Student: The target is the NusG-like N-terminal domain-containing protein from an unclassified Duganella.

Target sequence: MNDASPNPWLVLRTRSRQENVVQEVLRQRQIHSYLPKHREAAKPTETALFPGYIFVQPRPEQVSALRTVRGSCGLLMSCGRHAQVAANDVLAIRIMVGSGAPLDVHADLVAGQPMEVIAGPFKHAQGQFVSVGRQRRLVINLHLIGRGLSVEIDAAHVRPLANAA

Starting minibinder: MRERLSLSDERIVRTLLRILAETRPDDDPELQLVRRFAEDGPDEESRRVLRRIARDVAEEYGYETD

The two are predicted to dock like this:
């Protein structure tokens, strides 16, 4: 049984429109990364959901190698340490992107009620449940980059988290 | 070297589980998520989402997918 703690998710800044180039270099160096992308039906290509940022999950010995990745601008810092993103937030983003549902990326961070999705296309995602006008939305707040990601969700498909994070 | 993955849902999910089990601790949230998706019933929406996640993760680890 593997009892090791998972390596943390960090945020690597990139130059604009260099996200795919940076991800390819990371892959060649066997440094795990996630670059969420969005394709609108009317557009021919996918674009980065959070331009200028890529999520990375380096082993501790790989962190220094990130300085020499072409197109990167360094890891985000918080309080003198590499800023971390919760694995559940990364998972929720993967679920929301994988669903194909319309997503909204917004510059404001939205406080809501912590919820787990128990049915529908976003099943197992965890995030903030909020009402915006008449819409009910699941929101993932990425405080480190000052962005939120949200999707419209059916209130019947969510329940409060039993152990609020 | 890239390996080409089968497009069948079952093979893609097995490959994803193998990759995560080899690289992650058992309590890893992504590994637990994939296990829960694999145990769910015939919900086509959940299966479609899992297929996309599995394909993306496999590509992140260097596997070629179609």

Tutor: The structures and binding effects here, however believable, are predicted rather than measured.

Student: What comes of swapping the binder's P to L at position 25 and E to Y at position 60?

Tutor: The modelled interaction gets much weaker. In the starting template, loop residue P25 rests on target P6, while E60 in helix 3 hydrogen-bonds to target H32, touches Y34 and forms a salt bridge with R94. The variant has no reliable placement, and neither swap can be blamed alone.

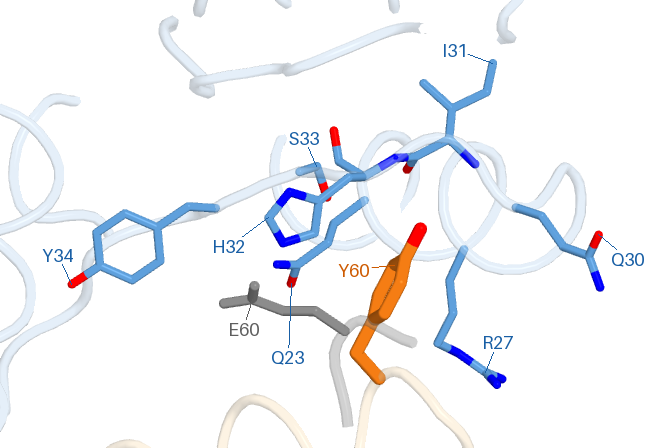
E to Y at position 60 near target H32 and Y34, with the old side chain gray, the new one orange and target residues blue. Throughout, dashed lines are the polar contacts of just the one model drawn; the discussion ignores those that don't recur across predictions.

Student: And G to Y at position 62?

Tutor: It is a far poorer predicted binder, with no dependable pose. This loop glycine only grazes target R27, so perhaps a ring cannot fit, or the loop needs glycine's flexibility.

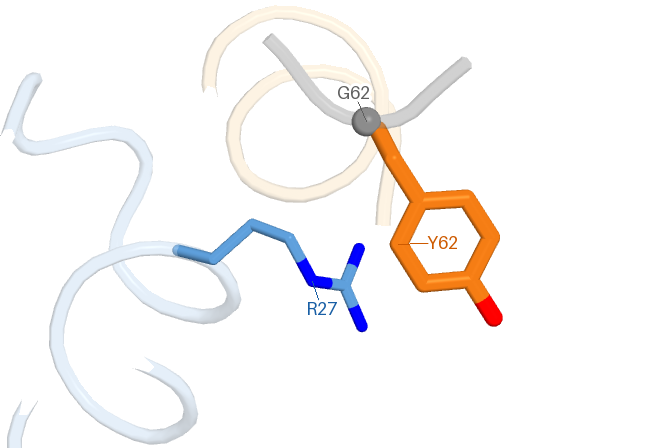
G to Y at position 62, overlaid on the earlier pose beside target R27.

Student: What about E to K at position 60?

Tutor: That is predicted to weaken binding greatly, leaving the docking uncertain. Lysine puts a positive charge where glutamate pairs with target R94, probably turning attraction into repulsion.

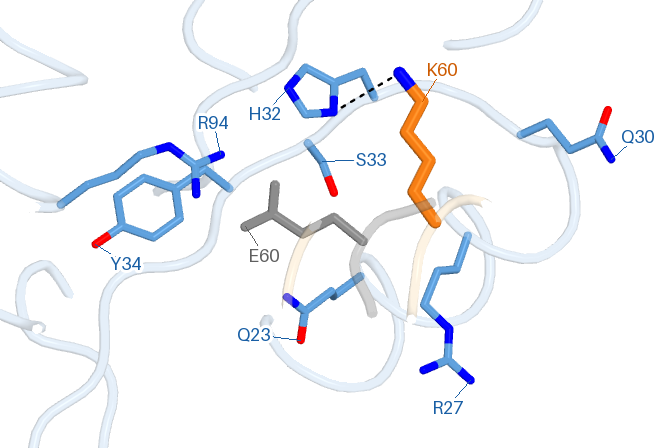
E to K at position 60, with target H32, Y34 and R94.

Student: How does R to E at position 36 fare?

Tutor: It is far inferior by the score. R36 in binder helix 2 pairs with target E116 and lies against H124. No convincing complex forms, plausibly because two acids would now meet.

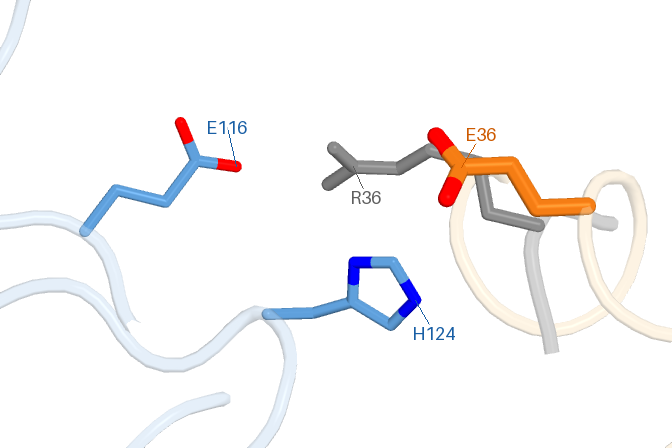
R to E at position 36, overlaid on the earlier pose near target E116 and H124.

Student: Suppose a round combines D to S at position 40 with E to W at position 60?

Tutor: Predicted binding is much weaker, and the pose is unresolved. D40 in binder helix 2 makes a salt bridge to target K123 and a hydrogen bond to H124. Both swaps remove a paired charge, so either could be responsible.

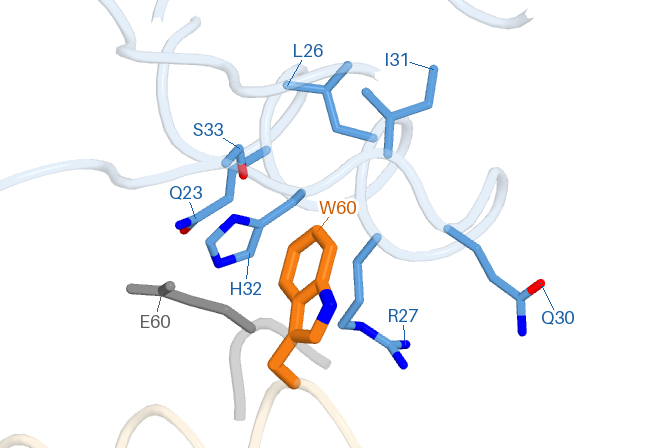
E to W at position 60, with target R27 and H32.

Student: What of S to D at position 8 with P to V at position 29?

Tutor: This is a better predicted binder and becomes the template. In helix 2, P29 touches target A87, whereas valine also reaches L91. Loop position 8 has no lasting contact either way. Elsewhere, binder R24, D27 and R48 gain packing, while I53 loses its packing and D40 its hydrogen bond. Added hydrophobic contact may explain the gain, but valine's share is not isolated.

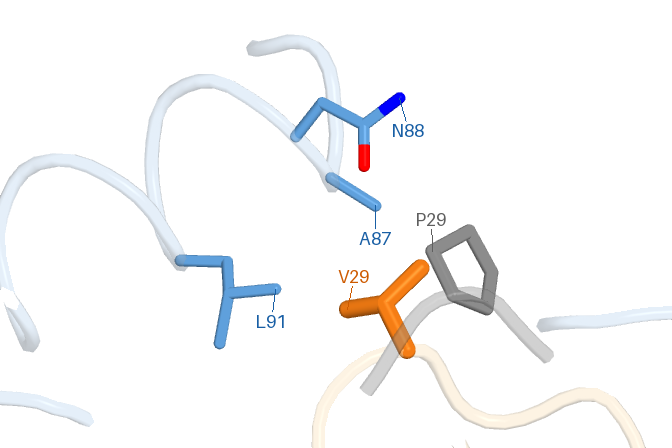
P to V at position 29, with target A87, N88 and L91.

Student: On that template, what does D to H at position 56 do?

Tutor: The modelled interaction gets far weaker, with no trustworthy arrangement. D56 in binder helix 3 forms a salt bridge with target R94, which a mostly neutral histidine presumably cannot replace.

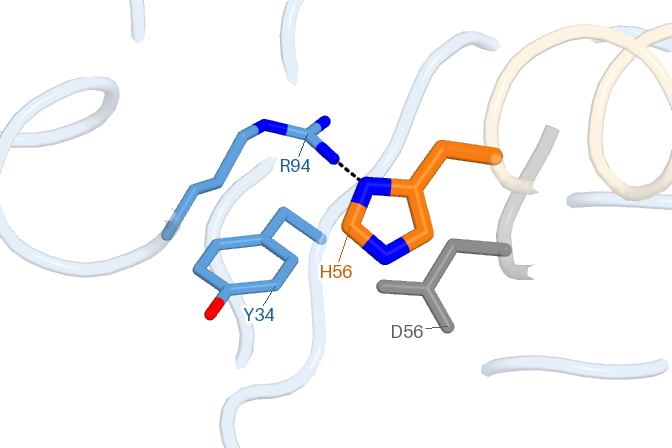
D to H at position 56, with target Y34 and R94.

Student: And L to I at position 5?

Tutor: It is superior by the score and is carried forward. Neither side chain steadily touches the target from this loop. Binder D27 picks up contact with target S5, but the contacts offer no clear explanation.

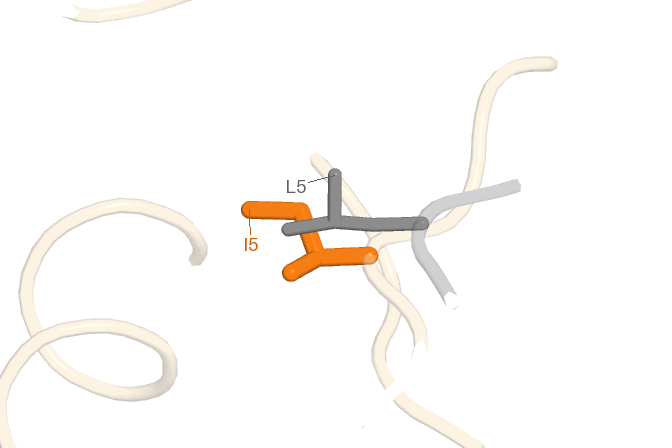
L to I at position 5, with no target residue near enough to draw.

Student: What happens with D to N at position 27?

Tutor: It is predicted to strengthen binding, and joins the template. The loop aspartate sits against target S5 and P6. Asparagine gives up S5, keeps P6 and hydrogen-bonds to the backbone of target A4. Its amide can donate a hydrogen bond where aspartate cannot, a likely source of the gain.

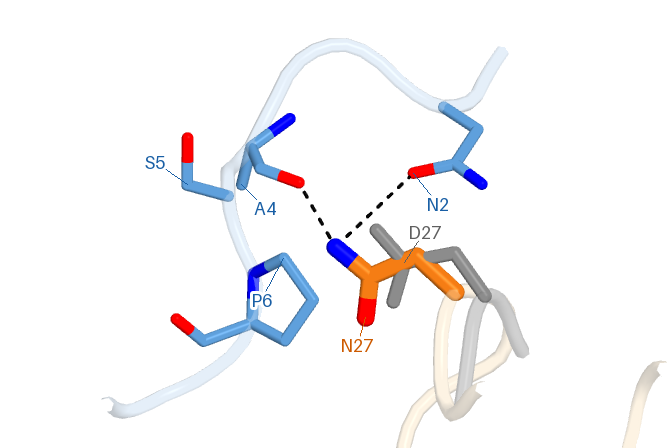
D to N at position 27, with target A4, S5 and P6.

Student: How about D to S at position 28 plus R to E at position 36?

Tutor: The pair is far inferior by the score and cannot be placed reliably. Binder loop residue D28 only brushes target Q57. Reversing the charge opposite target E116 is already damaging alone, so it may suffice here.

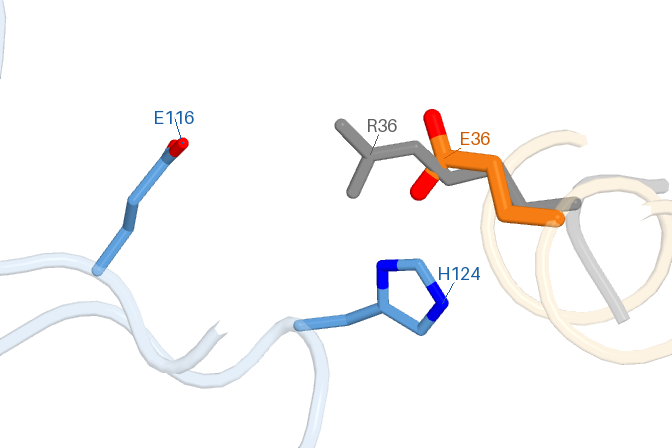
R to E at position 36, with target E116 and H124.

Student: And N to L at position 27 with E to L at position 59?

Tutor: They make a much poorer predicted binder, with no settled pose. Leucine's side chain cannot reproduce the hydrogen bond to target A4, while E59 in binder helix 3 hardly meets target R27. That points toward position 27 without proving it.

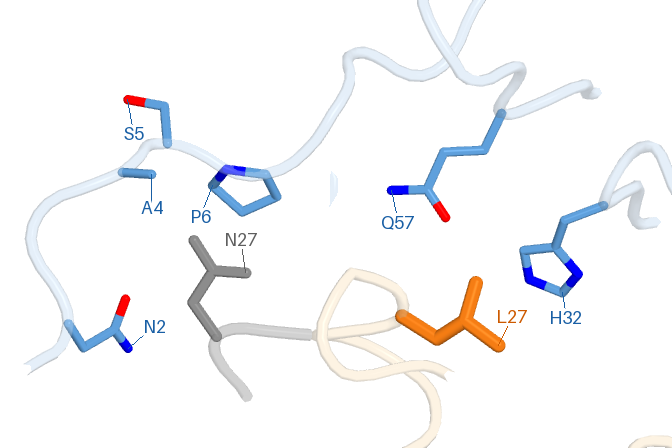
N to L at position 27, overlaid on the earlier pose near target A4 and P6.

Student: What does R to H at position 48 give?

Tutor: A much weaker modelled interaction. From helix 3, arginine lies against target S99 and hydrogen-bonds to its backbone. Histidine, apparently too short, merely skims target G98 and S99. Binder N27 also loses its bond to target A4, although binder R24 and R36 gain hydrogen bonds.

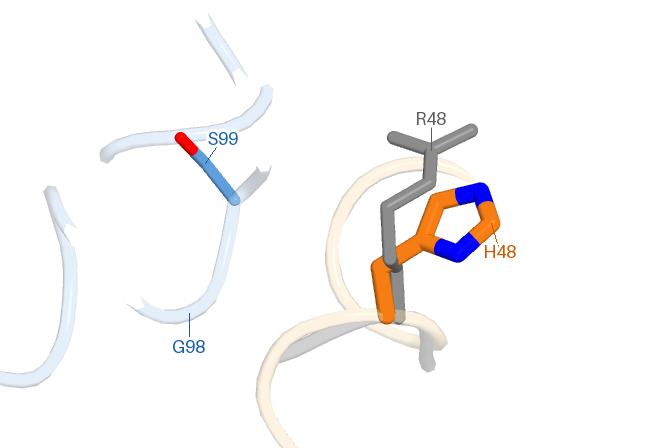
R to H at position 48, with target G98 and S99.

Student: What about R to Y at position 24 with E to K at position 30?

Tutor: They are predicted to weaken binding sharply, and no firm pose emerges. Binder loop residue R24 leans on target H32, near the like-charged R94. E30 in binder helix 2 touches target L91 and pairs with R94, so lysine may be repelled, though the tyrosine could matter too.

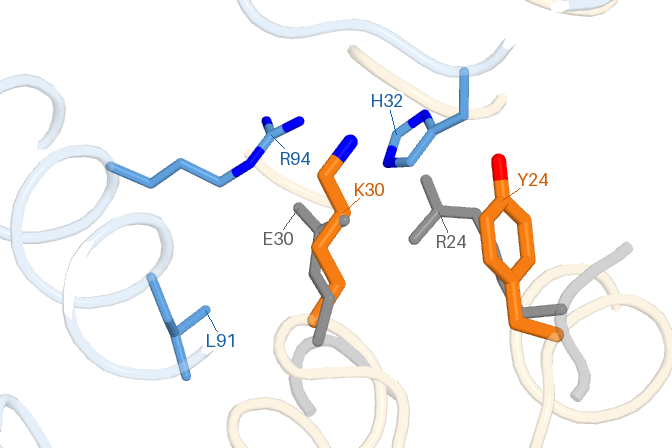
E to K at position 30 and R to Y at position 24, overlaid on the earlier pose near target H32, L91 and R94.

Student: And R to Y at position 24 with V to R at position 29?

Tutor: This round is also far inferior by the score, with uncertain docking. Arginine would bring bulk and charge to the nonpolar target A87 and L91. Since both rounds share the tyrosine, the causes remain entangled.

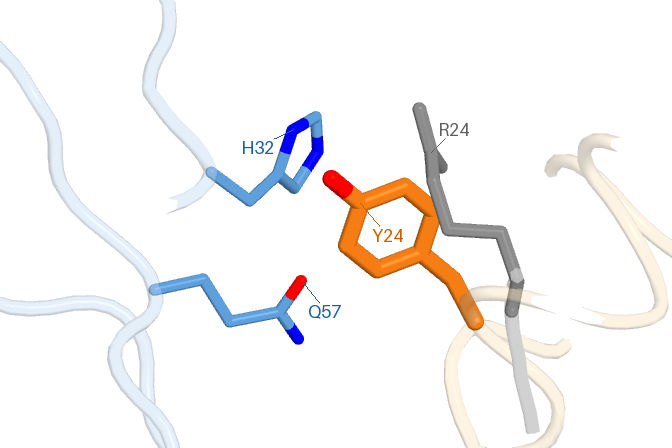
R to Y at position 24, overlaid on the earlier pose near target H32 and Q57.

Student: How does V to T at position 29 compare with the template?

Tutor: It is a far poorer predicted binder. Threonine keeps target A87 but loses L91, and among other shifts, binder D56 loses its salt bridge to target R94. Threonine is shaped like valine but polar, which suggests this patch favors a hydrophobic partner.

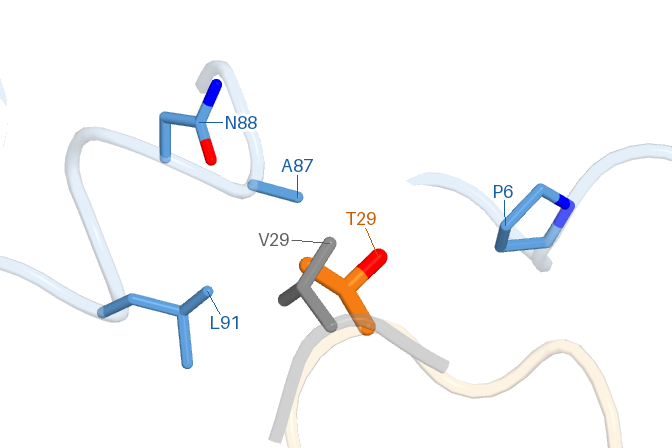
V to T at position 29, with target A87 and L91.

Student: And R to A at position 2?

Tutor: Predicted binding is about unchanged, so the template stays. Neither residue holds a steady contact from this loop. Binder E30 loses contact with target L91, and binder R48 its hydrogen bond to target S99, at no evident cost.

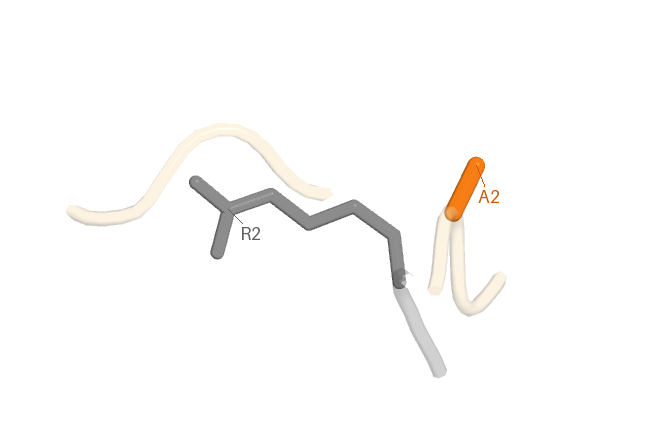
R to A at position 2, with no target residue near enough to draw.

Student: What about R to K at position 48?

Tutor: It is roughly level by the score, and the template keeps arginine. Lysine loses the packing against target S99 but retains the backbone hydrogen bond. Given histidine's result, a long, positive side chain seems to be what counts.

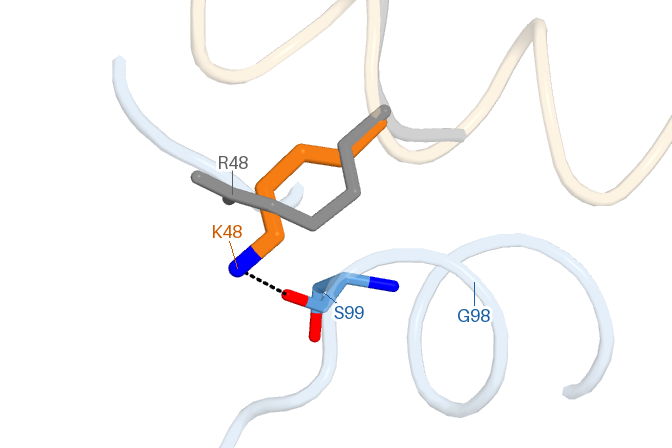
R to K at position 48, with target G98 and S99.

Student: Which design is best overall?

Tutor: The one carrying L to I at position 5, S to D at position 8, D to N at position 27 and P to V at position 29. It is a far better predicted binder than the start, with a confidently modelled interface.

Final sequence: MRERISLDDERIVRTLLRILAETRPDNDVELQLVRRFAEDGPDEESRRVLRRIARDVAEEYGYETD

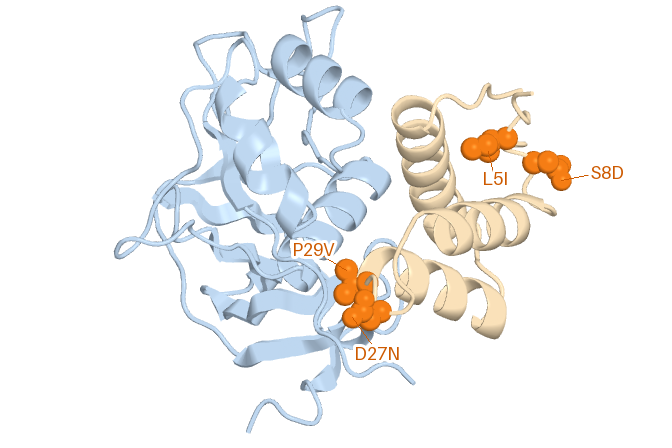
The final complex, with the target pale blue, the binder pale orange and side chains that differ from the start as orange spheres.

Student: So what does this target want from a binder?

Tutor: The predictions favor nonpolar packing flanked by matched charges. Binder V29, L33 and V49 cover target A87, L91 and I95, and binder F37 meets target H124. Acids at binder positions 30 and 56 pair with target R94, and one at 40 with target K123. Arginines at 36 and 52 face target E116 and E46.

They also favor hydrogen bonds: an amide at 27 for the backbone of target A4, arginine or lysine at 48 for that of target S99, and glutamate at 60 for target H32. They disfavor charge reversal at binder positions 36 and 60, histidine at 48 or 56, polar threonine at 29 and a bulky ring at 62.